Designing a minibinder for a KOW domain-containing protein

How does a small helical protein grip a surface where exposed strands and loops mix polar, charged and oily groups? Any polar group it covers loses water and needs a new partner, while nonpolar side chains need a matching shape. Our target is a KOW domain-containing protein from Halalkalibacter.

Target: MSDVAEKPEINIQIDDRVEVTKGEYKGEKATVINVYNNTIAVNFDAITQQDGSNLRTVVKHDSYKKITG

Starting binder, 94 residues: NKHQRMIRRLKRMIIISKILLRMVIADPKGIQSMEFIELVDELLDKSEGMPKEVKDMVDDWVQKFSKYSQKKNIKVLKKLIKLVKRVLKEELKQ

The binder presents helices 2 and 3 and the loop before helix 2. Each candidate is compared with the working design, the best so far, and every mutation is in the binder. All structures and effects on binding come from a prediction model, and none is measured.

Q: What happens with I37→V and D45→K in helix 2, plus D59→G in helix 3?

A: The modelled interaction gets much weaker. I37 ordinarily rests against target Y36, R56 and V58, D45 hydrogen-bonds to target N38, and D59 forms a salt bridge with target K60. The candidate has no reliable placement, and we cannot assign the loss to any one mutation.

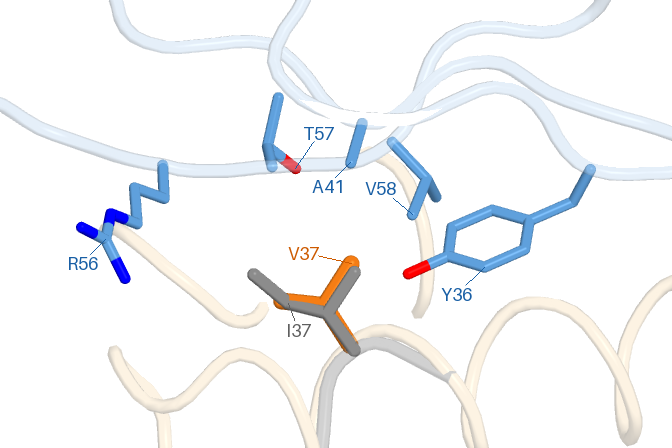
I37→V, overlaid on the earlier pose near target Y36, R56 and V58, with the old side chain gray, the new one orange and target residues blue. Only one of the repeated predictions is pictured each time, with dashes for its possible hydrogen bonds; the text counts only contacts that most of the models share.

Q: What about D59→N alone?

A: Predicted binding is essentially unchanged, and we keep the working design. Neutral asparagine only grazes target K60, but binder K55 also ceases to sit near that lysine. Losing an attraction and a repulsion together may roughly cancel.

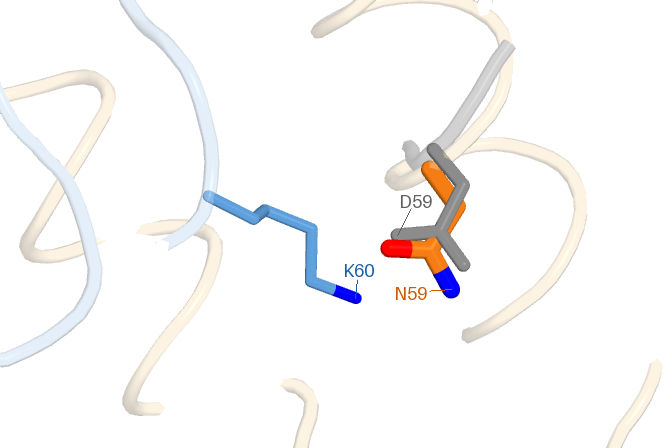
D59→N beside target K60.

Q: How does K64→N, in helix 3, fare?

A: It is predicted to weaken binding, leaving no dependable pose. K64 only brushes target E24, so its contacts explain little, though attraction between the opposite charges could contribute.

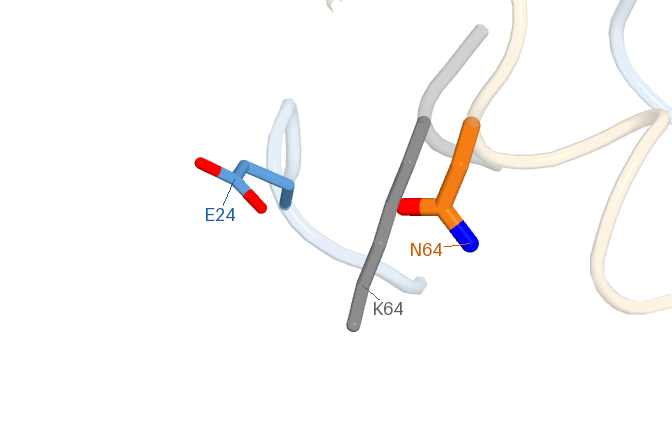
K64→N near target E24.

Q: And its neighbor, with Q63→Y?

A: The modelled interaction gets weaker. Glutamine hydrogen-bonds to the backbone of target E24, whereas tyrosine lies against target K22 and G23. Binder S66 also loses its bond to the target R56 backbone, and binder L44 leaves target K60, suggesting that the ring shifts the binder.

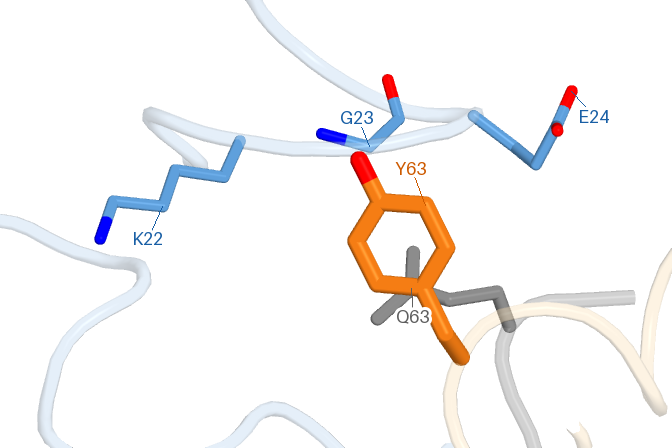
Q63→Y with target K22, G23 and E24.

Q: Suppose we combine Q32→K in the loop with D45→P and D59→Q?

A: Predicted binding weakens sharply, and the binder finds no settled position. Q32 normally lies along target R56, sharing backbone hydrogen bonds with it. Lysine there could repel the arginine, while proline could disrupt helix 2 besides removing the bond to target N38. The causes cannot be separated.

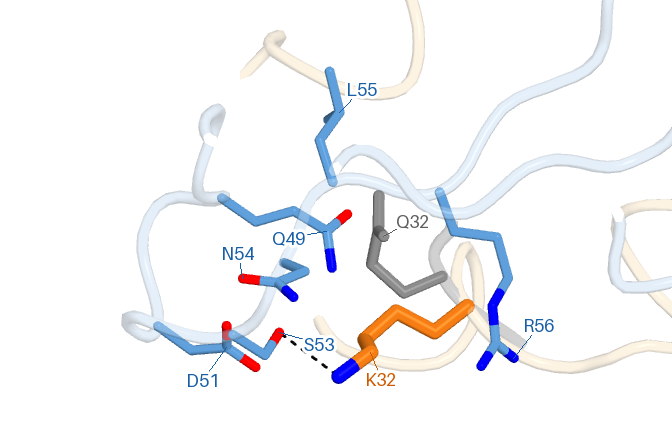
Q32→K near target Q49, D51 and R56.

Q: What do Q32→T, M34→Y and E38→I do together?

A: They are predicted to weaken binding. T32 gives up the bonds to target R56 and barely reaches target Q49. Position 34 moves from target I33 to Y36, which position 38 still touches. Binder D41 and F65 gain contacts, but K29 leaves target D51 and I37 leaves target R56, so the loop's grip seems to loosen.

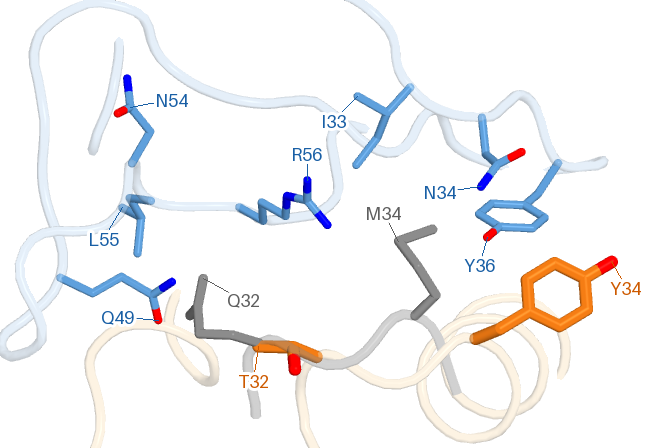
M34→Y and Q32→T among target I33, Y36, Q49 and R56.

Q: Next, M34→I, E38→I and D41→S, all in helix 2?

A: The modelled interaction becomes far weaker, with no trustworthy pose. M34 and E38 ordinarily cover target I33 and Y36, while D41 hydrogen-bonds to both the backbone and side chain of target T39. Serine is shorter and uncharged, so it may fail to replace those bonds, although it is not tested alone.

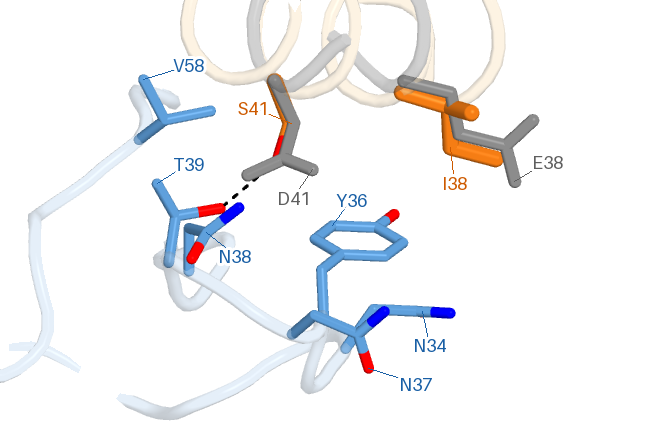
D41→S and E38→I beside target Y36, N38 and T39.

Q: How does D59→Y compare?

A: Binding is predicted to weaken. Tyrosine leans on target K60 in place of the salt bridge, while binder Q63 and K67 lose contacts with target E24 and Y25. Since asparagine is tolerated here, bulk is a likelier problem than lost charge.

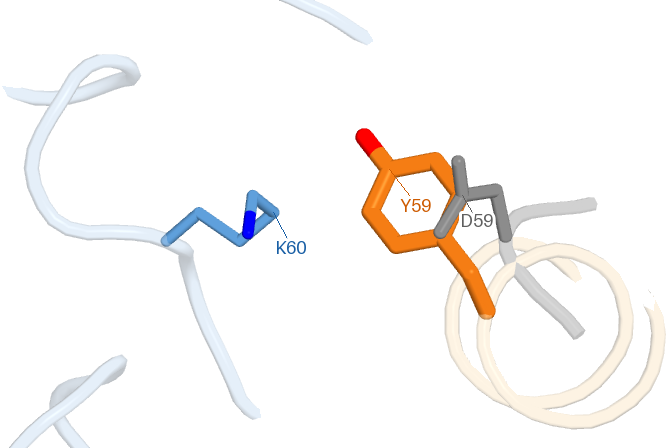
D59→Y beside target K60.

Q: What follows from L44→E in helix 2?

A: The modelled interaction weakens, and the binder's placement becomes uncertain. Leucine rests against target K60. Glutamate might seem a natural partner, but lysine also has a long hydrocarbon stem, which leucine may suit better.

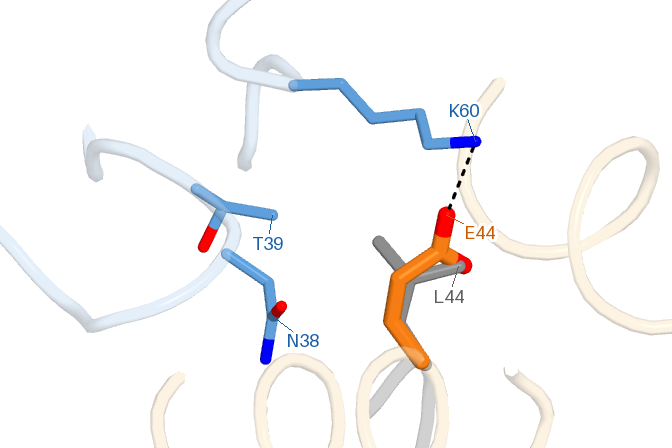
L44→E near target N38, T39 and K60.

Q: Now take M57→F and Q63→E in helix 3, with K71→E in helix 4. What results?

A: This candidate is predicted to strengthen binding and becomes the working design, carrying all three mutations forward. E63 retains the bond to the target E24 backbone and adds close contact with G23 and E24. Positions 57 and 71 have no lasting target contact before or after, but could act through the fold or overall charge, so E63 cannot take sole credit.

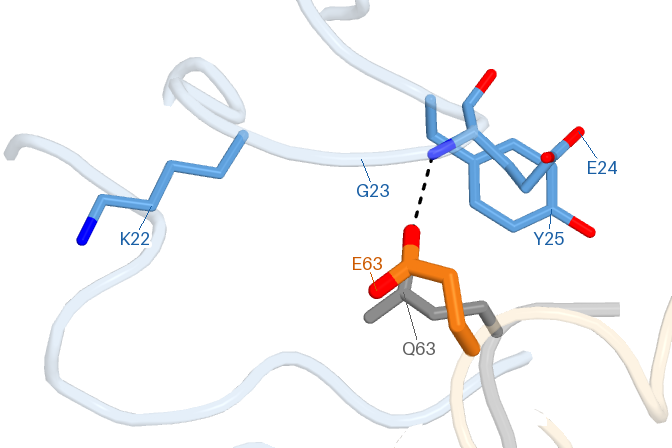
Q63→E beside target G23, E24 and Y25.

Q: On this background, what about M34→L, L44→R and F65→L?

A: Predicted binding falls steeply, with no convincing arrangement of the complex. M34 normally meets target I33, and F65 skims target T57 and V58. Arginine at 44 would put a positive charge by target K60, a plausible but unisolated cause.

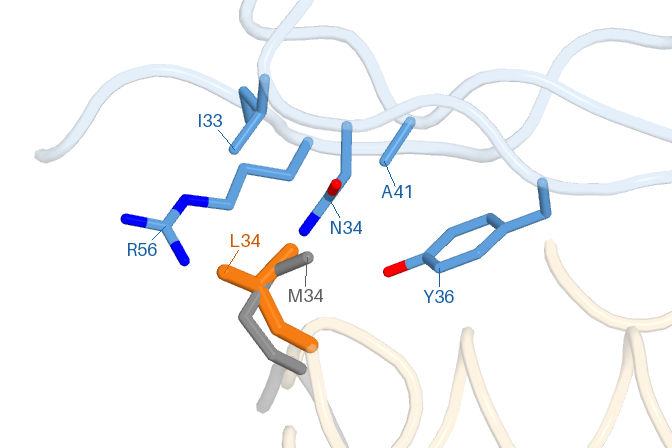
M34→L near target I33, Y36 and R56.

Q: And V62→A, F65→S and K67→Y, all in helix 3?

A: The modelled interaction gets weaker. The smaller residues at 62 and 65 lose most of their light contact with target T57 and V58. Y67 touches target E24 and bonds to Y25 through its backbone, but cannot keep lysine's salt bridge to E24. Binder E63 also loses its hold on E24, and L44 slides from target K60 to N38.

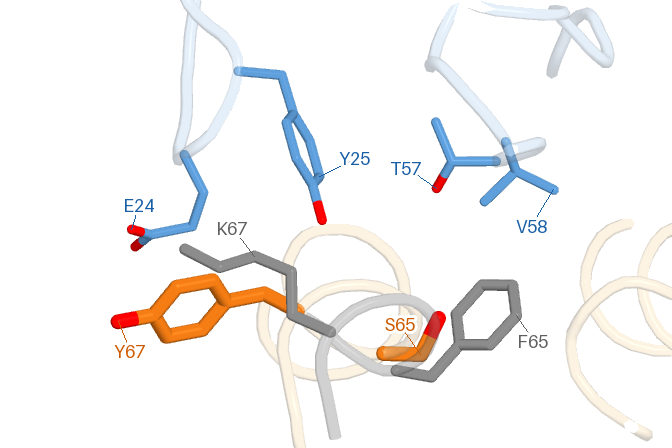
K67→Y and F65→S with target E24, Y25, T57 and V58.

Q: What is the effect of E38→M, D41→H and K67→E?

A: They are predicted to weaken binding greatly, and no reliable pose emerges. Besides changing a contact with target Y36, they replace the aspartate that now bonds to target N38 and T39, and put an acid where lysine pairs with target E24. Either could be costly.

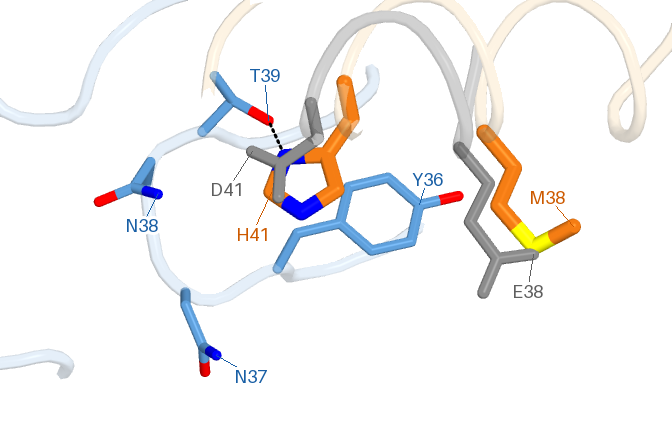
D41→H and E38→M near target Y36, N38 and T39.

Q: What if we pair D41→Y and D45→P with V62→I?

A: The modelled interaction is much weaker, and the docking is uncertain. D45 and V62 touch the target only lightly in the working design. Tyrosine probably cannot reproduce the compact bonding of D41, but proline within the helix is also a suspect.

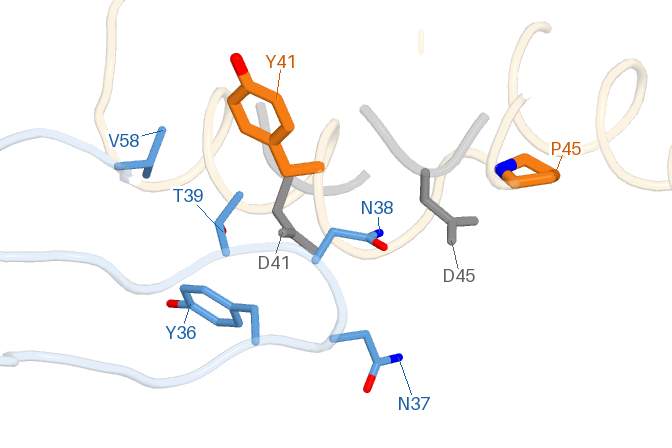
D41→Y and D45→P near target Y36, N38 and T39.

Q: Consider L44→E, E63→D and F65→M. How do they fare?

A: A large weakening of binding is predicted, without a credible pose. L44→E is already unfavorable alone on the earlier background. Shortening residue 63 may also put the target E24 backbone out of reach, while methionine removes the ring near target V58.

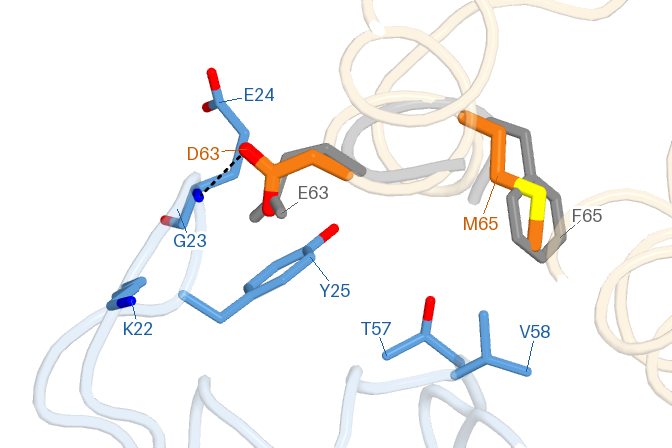
E63→D and F65→M with target G23, E24, T57 and V58.

Q: What do we get from E38→K, L44→I and E63→K?

A: Predicted binding weakens. K38 still lies on target Y36, but I44 meets target N38 instead of K60. K63 loses the backbone bond and scarcely reaches target E24 and Y25, so opposite charges alone do not ensure a close pairing.

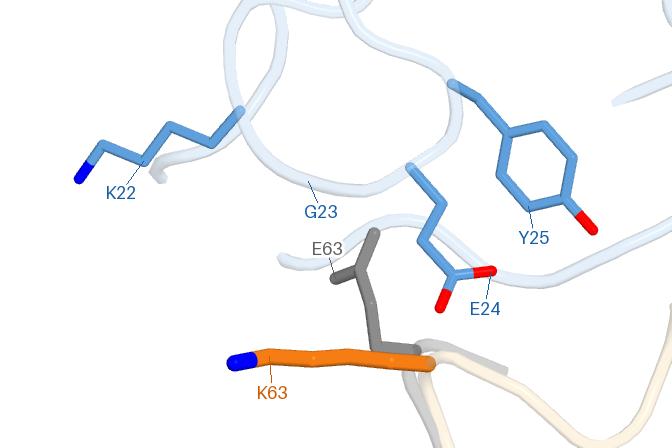
E63→K beside target G23, E24 and Y25.

Q: What does I31→T, in the loop, do?

A: The modelled interaction gets much stronger, and this becomes the working design. Neither residue makes a persistent target contact, and the only gain is binder M34 meeting target R56. That hardly explains so large an effect, though threonine may help set the loop's shape.

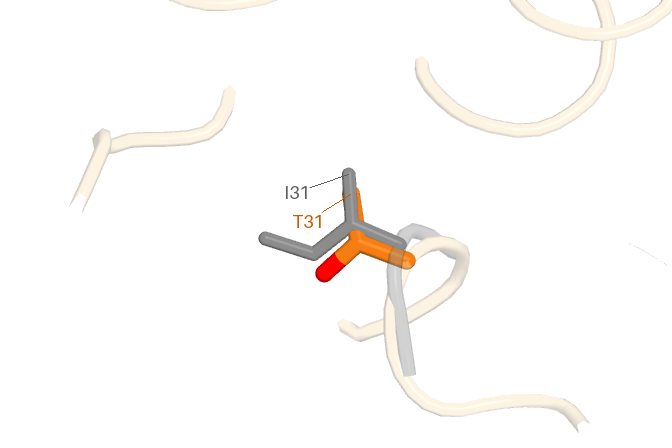
I31→T, with no target residue close enough to be drawn.

Q: And I37→F, in helix 2?

A: It is predicted to strengthen binding, and we keep it. Phenylalanine preserves the contacts with target Y36, R56 and V58 and extends to A41 and T57, apparently filling the patch more fully. Binder M34 gains a backbone bond to target Y36, D41 bonds to the target N37 backbone, and F65 settles against target V58.

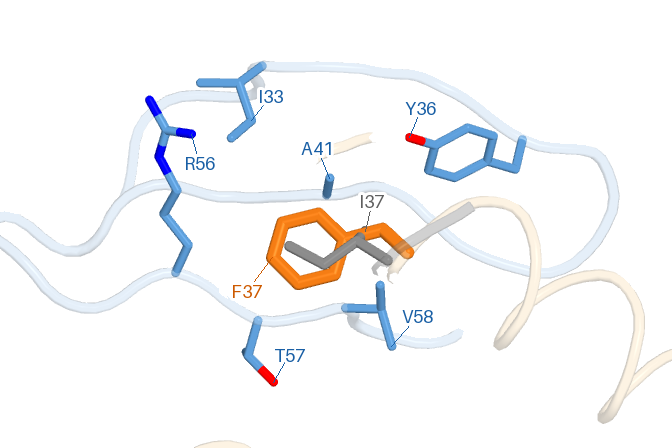
I37→F among target Y36, A41, R56, T57 and V58.

This candidate is the best overall, combining I31→T, I37→F, M57→F, Q63→E and K71→E. Its interface is modelled with confidence, and its predicted binding is far stronger than at the start.

Final binder: NKHQRMIRRLKRMIIISKILLRMVIADPKGTQSMEFFELVDELLDKSEGMPKEVKDFVDDWVEKFSKYSQEKNIKVLKKLIKLVKRVLKEELKQ

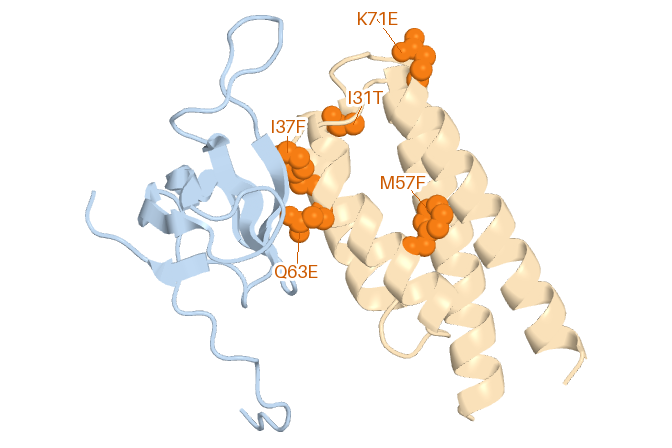
The whole final complex, with the target pale blue, the binder pale orange and side chains that differ from the start as orange spheres.

What, then, does this target want? The predictions favor a large hydrophobic residue, phenylalanine, at binder position 37 over target Y36, A41, R56, T57 and V58, with leucine at 44 against target K60. Polar anchors surround them: Q32 and S66 at the target R56 backbone, D41 along target N37 to T39, and E63 and K67 at target E24. The case for these anchors rests on modelled contacts and mostly on combined mutations. Away from direct contact, threonine is strongly favored over isoleucine at 31, and position 59 accepts aspartate or asparagine.

The predictions disfavor tyrosine at 59 or 63, glutamate at 44 and asparagine at 64. Replacing D41 or putting proline at 45 also looks risky, though both appear only alongside other mutations.